# Mutational analysis of a minibinder against 8-oxo-dGTP diphosphatase

The target was 8-oxo-dGTP diphosphatase from Pseudomonadota.

Target sequence: MTASAPGKRLLLVAAAALVDSDGRVLICQRPEGKQLAGLWEFPGGKVETGETPEACLIRELQEELGIKVSHACLAPFVFASHEYEDFHLLMPVYLVRRWEGQVTAQEHKALAWVKPVKLGDYPMPPADAPLVAWLRDLI

Starting sequence of the 89-residue minibinder: SRDGSGRIVEMRPARKKGGNAVPVRLRFSLDSPIEDVFRRIEEALQEKLDFLLENAEIDSEQQKEIVRRIIEQQKEASFRRVREIYARR

Computed backbone of the complex, before any changes:
């Protein structure tokens, strides 16, 4: 095997599976004008320099959904890893069952609360799609 | 998850192996010593960590430590799940 170019840069993204009292999971439709527009994803965002995944997720949930989540309510669940053309994504995912405030779409085109068995009805990015099976098995 | 015999438990596999893997698929019998399941989980997660460190360009020691912690958190979550499964056998 010939030596390849240096590895793709790592992109760290933290994401949340918010689960309501009825066992439905929140998914968010990506806005127009972004990569993968129209696909459904779990809320979250890029971990910034000097930031932990948990701090990132707390910040992103406030920005995207208008909710406040304490660090103690972020339960490590799984991670996803996907190699895109220009970067390698690593995405730790946390289960969140408690938050303050009303979930509202502040950046996404749409929100949906979906039973785990119905998550397969929504088109998702390659990194998010495998999480559907894990959520169906867990909740 | 459900098994077909011997109470096989399977953690859902990644869609793609290698560079696009999510947590490894793991099948085990509840007749196996729990320590064997722990060891297999550790080995699988170490393999994923090595893959990420080898195949992703990581710009800082802080970011590498975050990657290691993500893997460690997955290990701890998986161990917890396995303990729950064995406790109910």
């Amino acid at each position: 095997m010939t030596a390849s170019a240096p590895g793709k840069r790592l992109l760290l993204v933290a994401a949340a599976a918010l689960v309501d009292s009825d066992g439905r999971v929140l998914i968010c439709q990506r806005p127009e004008g972004k990569q993968l527009a129209g696909l459904w994803e779990f809320p979250g965002g890029k971990v910034e320099t000097g930031e932990t995944p948990e701090a990132c997720l707390i910040r992103e949930l406030q920005e995207e959904l208008g909710i406040k989540v304490s660090h103690a309510c972020l339960a490590p669940f799984v991670f996803a890893s996907h190699e895109y053309e220009d970067f390698h994504l690593l995405m730790p995912v946390y289960l969140v069952r408690r938050w303050e405030g009303q979930v509202t779409a502040q950046e996404h085109k749409a929100l949906a609360w979906v039973k785990p068995v119905k998550l397969g009805d929504y088109p998702m990015p390659p990194a998010d799609a495998p999480l559907v099976a894990w959520l169906r098995d867990l909740i | 998850s459900r098994d077909g015999s011997g109470r096989i438990v399977e953690m859902r596999p990644a869609r793609k192996k290698g560079g696009n893997a999510v947590p490894v698929r793991l099948r085990f019998s509840l007749d196996s010593p729990i320590e064997d399941v722990f060891r297999r989980i550790e080995e699988a997660l170490q393999e994923k960590l090595d893959f990420l460190l080898e195949n992703a360009e990581i710009d800082s020691e802080q970011q590498k430590e975050i990657v290691r912690r993500i893997i460690e958190q997955q290990k701890e979550a998986s161990f917890r799940r396995v303990r729950e499964i064995y406790a109910r056998r």

Binding was never measured, and all structures and outcomes described here are computational predictions.

1. The p.Gln74Trp design, mutated in the binder's second helix, was predicted to bind worse than the starting sequence, which served as the baseline. Gln74 had rested against target Val78 and Phe79 and hydrogen-bonded to the Phe79 backbone. Tryptophan kept both neighbours and reached target Trp134, but the hydrogen bond disappeared, the binder shifted, and its Pro23 lost contact with Trp134. The bulky indole was probably a poor substitute for an amide able to pair with the target backbone.

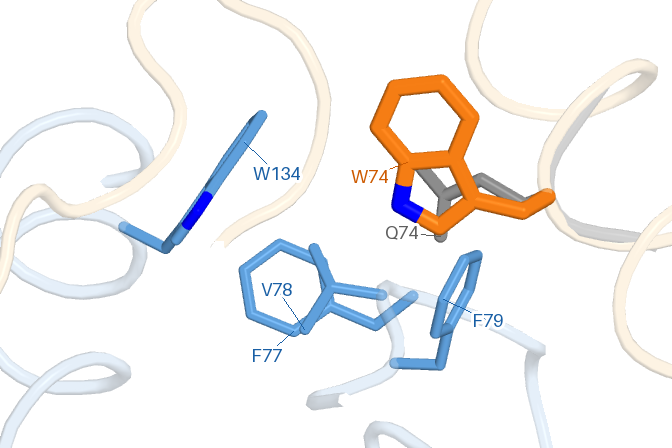
The p.Gln74Trp site, with the old side chain in gray, the new one in orange, and target Phe77, Val78, Phe79 and Trp134 in blue. The close-ups each come from a single predicted structure, whose polar contacts are dashed; the discussion ignores those that don't recur across predictions.

2. Combining p.Arg12Lys in the first strand with p.Glu57Met in the loop between the helices left computed binding about the same, and neither was retained. Lys12 lacked the backbone hydrogen bond that Arg12 had made to target Trp134. Met57 preserved the loop's backbone pairing with target Lys8 and Leu10 and added contact with Arg9. In the shifted complex, binder Pro23 met target Leu138 and binder Arg25 met Trp134, so gains and losses may have cancelled.

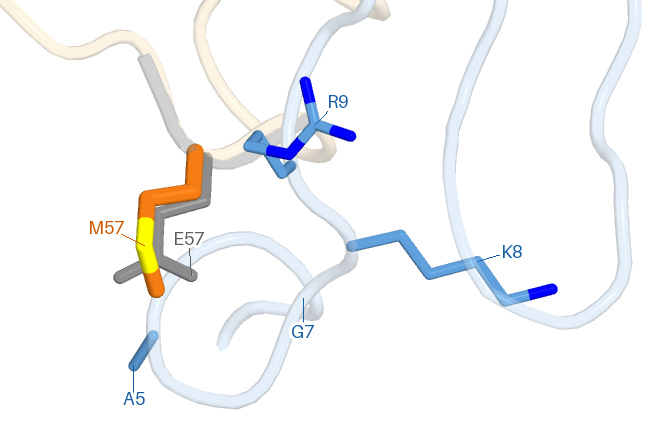
The p.Glu57Met mutation beside target Ala5, Gly7, Lys8 and Arg9.

3. At the same loop position, p.Glu57Ile outperformed the baseline in silico. Isoleucine maintained the backbone hydrogen bonds to target Lys8 and Leu10 and also settled against Gly7 and Lys8, although binder Gln74 lost its bond to target Phe79. A β-branched side chain favours an extended backbone, which may suit this pairing better than flexible glutamate or methionine. This design became the baseline.

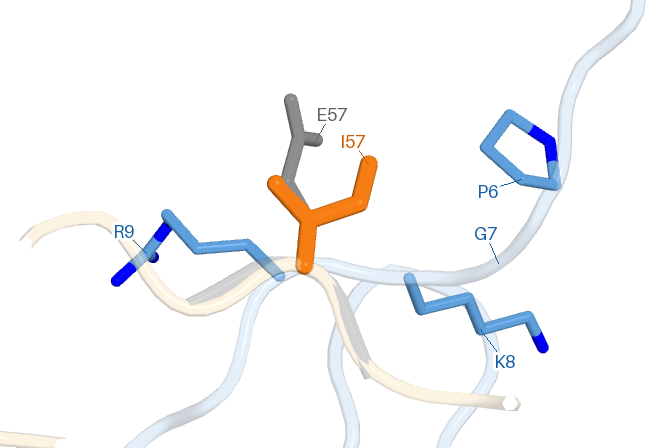
The p.Glu57Ile mutation with target Pro6, Gly7, Lys8 and Arg9.

4. Computed binding went down sharply with p.Ile70Gln in the second helix. Ile70 had occupied a hydrophobic patch formed by target Phe79, Leu90 and Pro92. Glutamine held on to only Pro92 of these and hydrogen-bonded to target Tyr94, while binder Leu52 also parted from Leu90. The new polar interaction apparently could not repay the loss of nonpolar contact with the target's sheet.

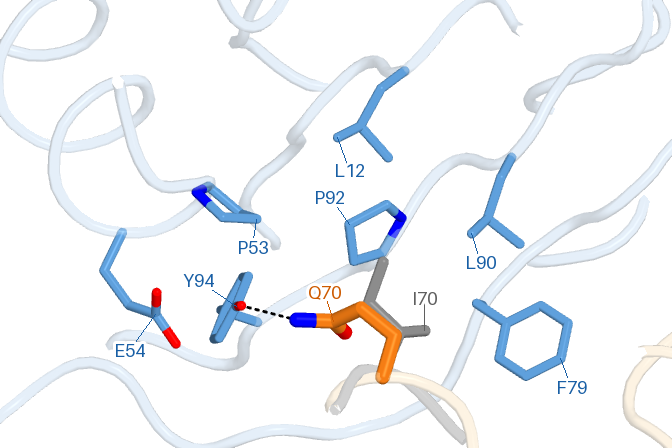
The p.Ile70Gln site among target residues including Phe79, Leu90, Pro92 and Tyr94.

5. The first-strand mutation p.Arg12Phe made no appreciable difference to predicted affinity and was not kept. In the baseline, Arg12 only grazed target Trp134 and Asp137, and phenylalanine likewise did no more than brush Trp134. Binder Val22 gained contact with that tryptophan, but the new ring itself seemed too peripheral to contribute.

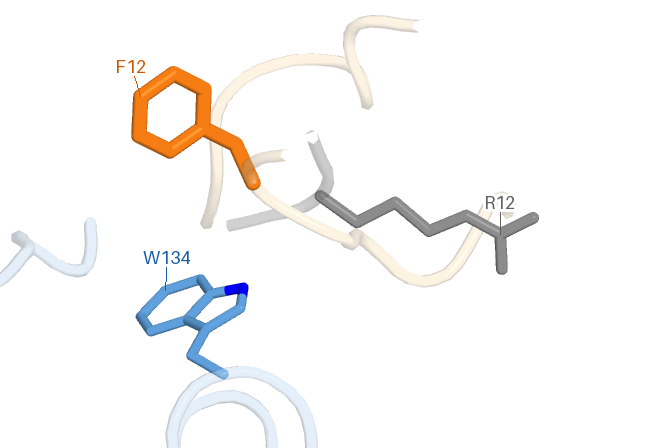
The p.Arg12Phe mutation next to target Trp134.

6. Further along the strand, p.Ala14Leu performed on a par with the baseline in silico. Neither alanine nor leucine engaged the target consistently, so the added hydrophobic bulk presumably found nothing to fill. Elsewhere, binder Gln74 recovered its hydrogen bond to target Phe79, while binder Pro13 no longer lay against target Trp134. Alanine was retained.

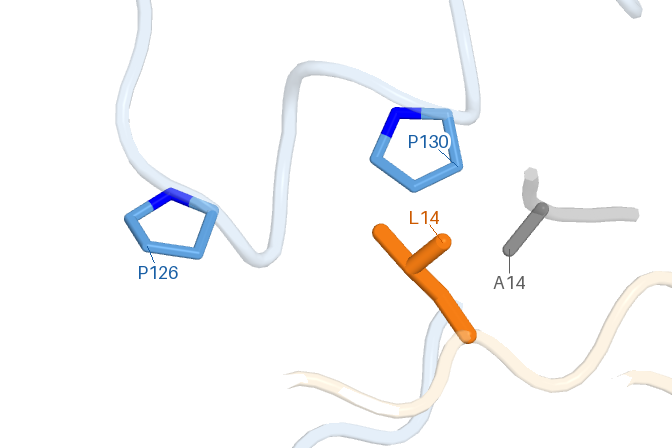
The p.Ala14Leu site with target Pro126 and Pro130, the old binder superposed on the new pose.

7. With p.Lys48Thr in the first helix, predicted binding was essentially unchanged, and the baseline stood. Lysine and threonine both leaned on target Phe79, although binder Pro13 again lost its seat against target Trp134. The tolerance of a short, neutral residue suggested that the positive charge of Lys48 mattered little.

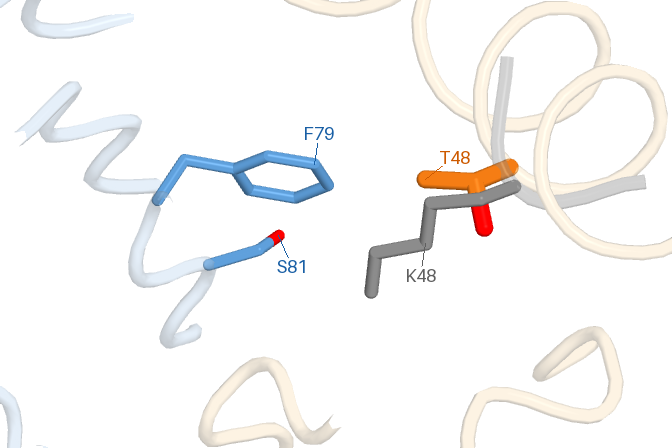
The p.Lys48Thr mutation beside target Phe79 and Ser81.

8. The adjacent first-strand mutations p.Arg12Pro and p.Pro13Ile together had no clear effect on computed binding, and the pair was set aside. Pro12 sat against target Trp134, Asp137 and Leu138, a closer fit than arginine had achieved, and binder Arg25 formed a salt bridge with Asp137. Ile13, however, only skimmed Trp134, where Pro13 had provided close contact and a backbone hydrogen bond. Opposing effects were possible, but this design could not separate them.

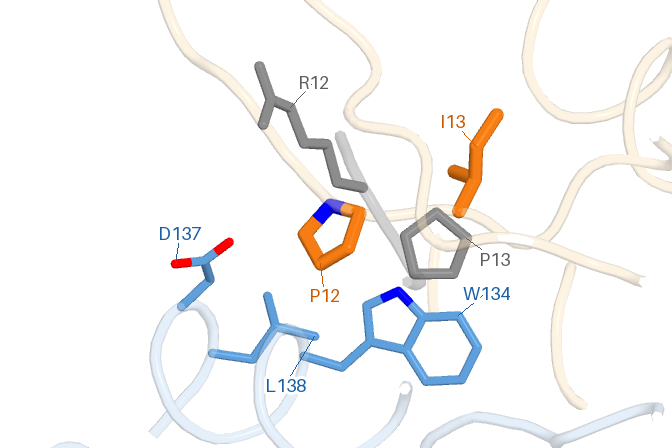
The p.Arg12Pro and p.Pro13Ile mutations with target Trp134, Asp137 and Leu138.

9. A design carrying p.Arg15Lys, also in the first strand, was predicted to bind about as well as the baseline and did not replace it. Lysine lay against target Pro130, which arginine had scarcely reached. Binder Asn20 gained a hydrogen bond to target His82, and binder Arg12 moved onto target Trp134. Why these additions brought no benefit was not evident from the contacts.

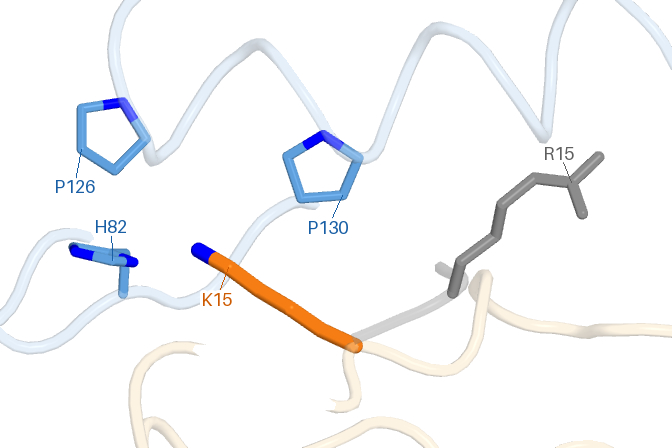
The p.Arg15Lys site with target His82, Pro126 and Pro130, the old binder overlaid on the new pose.

10. In the first helix, p.Leu52Asn was expected to reduce affinity. Leu52 had covered target His88 and Leu90, whereas Asn52 lay against Ser81 and made backbone hydrogen bonds with Ser81 and His88. The binder moved, separating its Ala56 from target Leu10 and its Val67 from Leu90. Although binder Leu53 now reached Leu90, a nonpolar side chain at position 52 appeared necessary to hold the original arrangement.

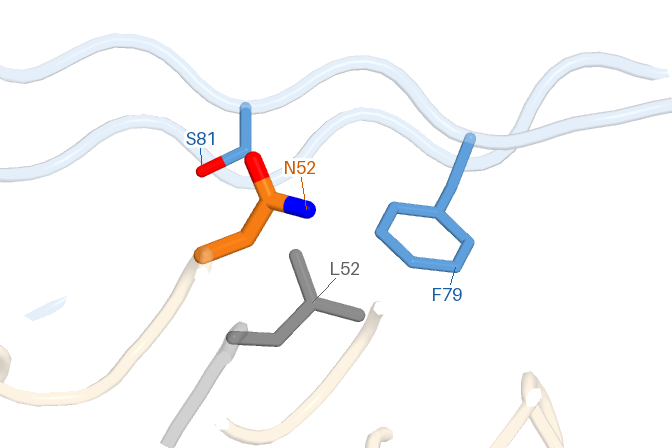
The p.Leu52Asn site with target Phe79 and Ser81, the old binder superposed on the new pose.

11. Computed binding stayed level with p.Arg15Ile, which was not carried forward. Like lysine at this strand position, isoleucine made firmer contact with target Pro130 than arginine had, and binder Arg12 gained a salt bridge to target Asp137. Since charged and hydrophobic residues fared alike, position 15 probably contributed little.

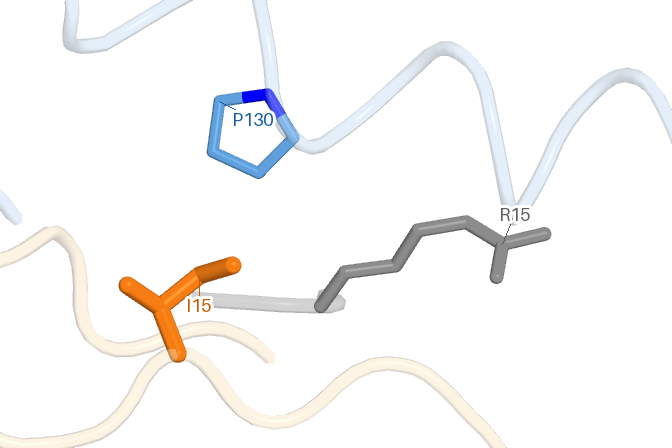
The p.Arg15Ile mutation near target Pro130, with the old binder aligned to the new pose.

12. The design pairing p.Ala21Met in the second strand with p.Leu52Ser in the first helix underperformed in silico. Residue 21 had no stable target contact before or after. Ser52 exchanged leucine's nonpolar contacts with target His88 and Leu90 for hydrogen bonds to Ser81 and His88, and the binder shifted, again drawing its Ala56 from target Leu10 and its Val67 from Leu90. The resemblance to design 10 pointed to the loss of leucine, although an effect of Met21 could not be excluded.

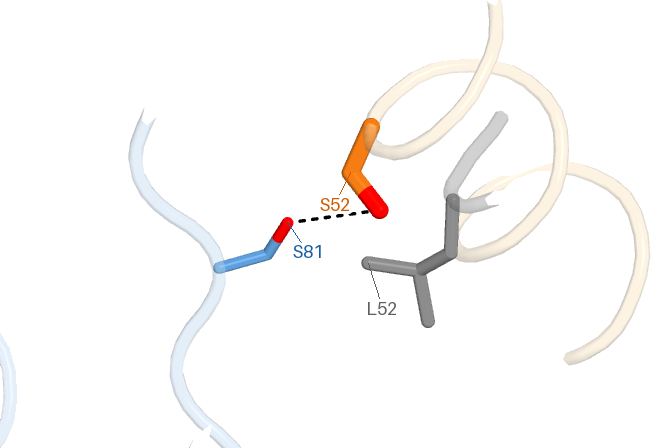
The p.Leu52Ser mutation near target Ser81, with the old binder overlaid on the new pose.

13. Predicted affinity was largely indifferent to p.Gln63Thr in the second helix, so glutamine remained. Gln63 had rested on target Leu12, while the shorter threonine made only glancing contact with Leu10. Binder Gln62 also lost touch with target Gly50. Neither of the lost contacts seemed essential.

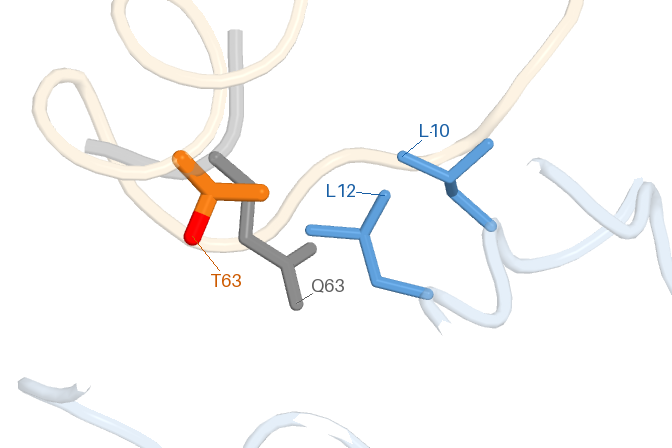
The p.Gln63Thr mutation beside target Leu10 and Leu12.

14. Introducing p.Gln74Leu into the second helix sent computed binding down. Leucine contacted target Val78 as well as Phe79, but binder Leu52 lost target His88 and binder Ile66 lost target Leu12, which binder Ile70 now touched. Taken with the tryptophan result, this suggested that hydrophobic replacements here disturbed the fit elsewhere. Glutamine's capacity to bond with the Phe79 backbone may also have mattered, though that bond was absent from this baseline.

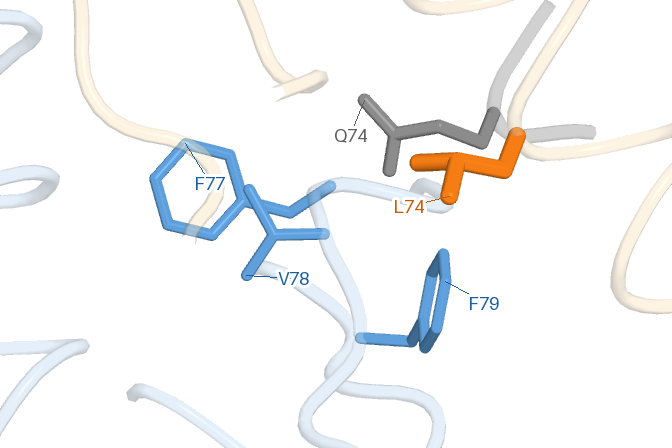
The p.Gln74Leu mutation with target Phe77, Val78 and Phe79.

15. The p.Val67Gly design was predicted to bind far worse than the baseline. Val67, in the second helix, had pressed against target Leu90. Glycine hardly reached that residue, and binder Leu52 lost it too. New contacts, including a hydrogen bond from binder Gln62 to the backbone of target Glu51, did not compensate. Removing the side chain probably left a gap over the hydrophobic patch, and glycine's flexibility may also have weakened the helix.

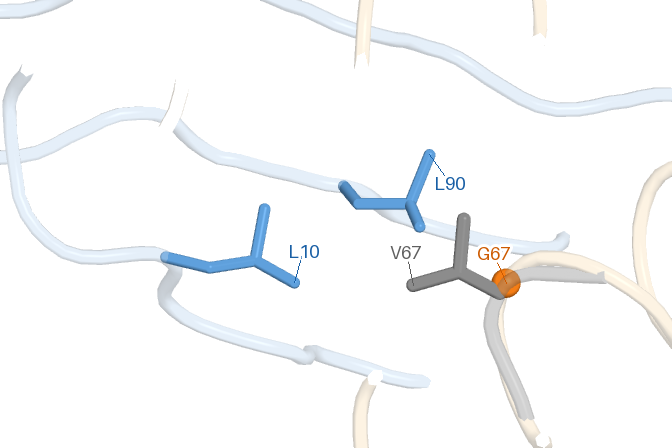
The p.Val67Gly site with target Leu10 and Leu90.

16. Together, p.Glu54Ile in the first helix and p.Asp59Asn in the following loop were expected to reduce affinity. Binder residue 54 had no persistent target contact in either form. Asp59 had lightly touched target Arg9, whereas asparagine did not, and the binder changed position. Losing a negative charge near that arginine was a plausible cause, but neither mutation was examined alone.

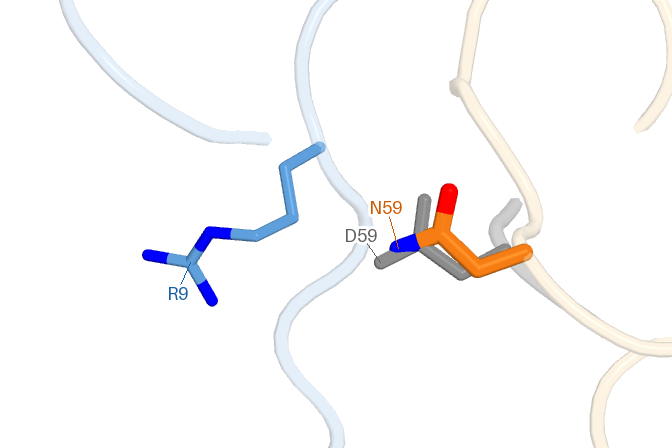
The p.Asp59Asn mutation near target Arg9.

17. When p.Lys48His in the first helix was combined with p.Gln62Glu in the second, computed binding went up. His48 kept the contact with target Phe79 and also met Ser81, forming a hydrogen bond that neither lysine nor threonine had made. Glu62 hydrogen-bonded to the backbone of target Gly50, which glutamine had simply rested against. Binder Ile57 also reached target Arg9, and binder Gln74 regained its bond to Phe79. Either mutation could have been responsible, and both joined p.Glu57Ile in the new baseline.

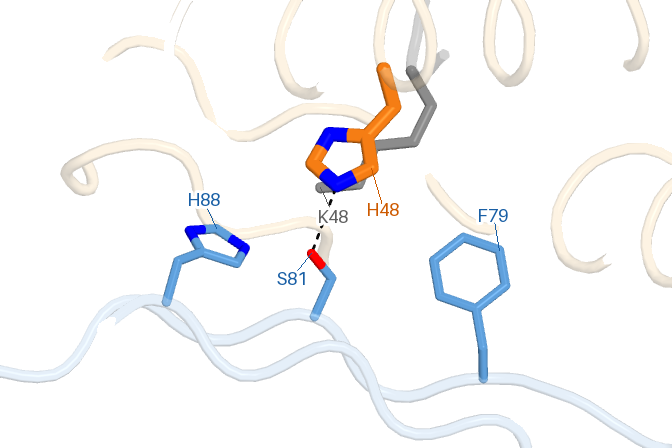
The p.Lys48His mutation with target Phe79, Ser81 and His88.

18. Added to this baseline, the first-strand mutation p.Pro13Ile was expected to enhance affinity and was retained. Pro13 no longer had a stable target contact, and isoleucine only brushed target Trp134. Its neighbour Arg12, however, settled against target Ala133, Trp134 and Asp137, while binder Met11 left Trp134. The benefit was probably indirect, with the removal of proline's backbone constraint letting the strand present Arg12 more favourably. This would also fit the neutral outcome of design 8, in which Arg12 had been replaced.

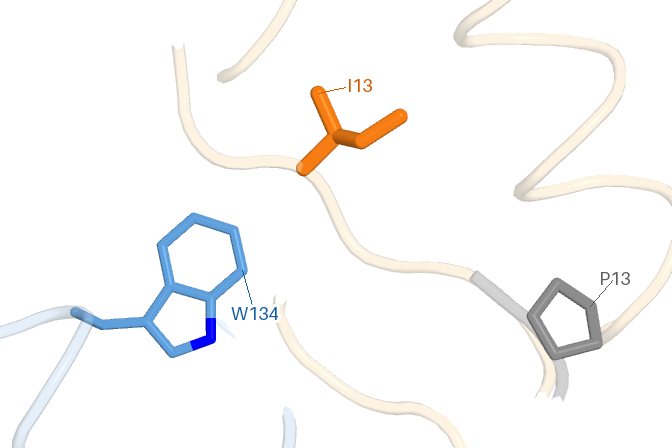
The p.Pro13Ile mutation near target Trp134, with the old binder superposed on the new pose.

Design 18 ranked highest overall and was predicted to bind far better than the starting sequence. It carried p.Pro13Ile, p.Lys48His, p.Glu57Ile and p.Gln62Glu, and its interface was modelled with confidence.

Final sequence: SRDGSGRIVEMRIARKKGGNAVPVRLRFSLDSPIEDVFRRIEEALQEHLDFLLENAIIDSEEQKEIVRRIIEQQKEASFRRVREIYARR

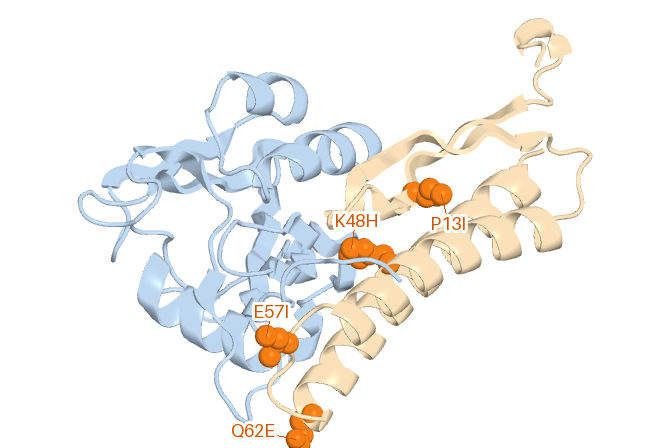
The whole final complex, with the target in pale blue, the binder in pale orange, and side chains that differ from the start as orange spheres.

Above all, the predictions favoured aliphatic side chains over the target's sheet around Phe79, His88, Leu90 and Pro92. Binder Val67 and Ile70 appeared to carry this part of the interface, supported by Leu52. Around that core, the preferred designs had polar residues with specific partners: binder Gln74 bonded to the backbone of target Phe79, and binder His48 to target Ser81, although the advantage of His48 was seen only together with Glu62.

In the binder's loop, the predictions favoured isoleucine at position 57, with its backbone paired to target Lys8 and Leu10, and possibly an acidic residue at 59, which formed a salt bridge with target Arg9 in the final model. In the first strand, they favoured Ile13 beside Arg12, which ended up against target Trp134 and in a salt bridge with Asp137. The other mutations tried at binder positions 12, 14, 15 and 63 offered no computed gain, even when they added contacts. The changes to avoid, according to the models, were polar residues at 52 or 70, glycine at 67, and large hydrophobic residues in place of Gln74.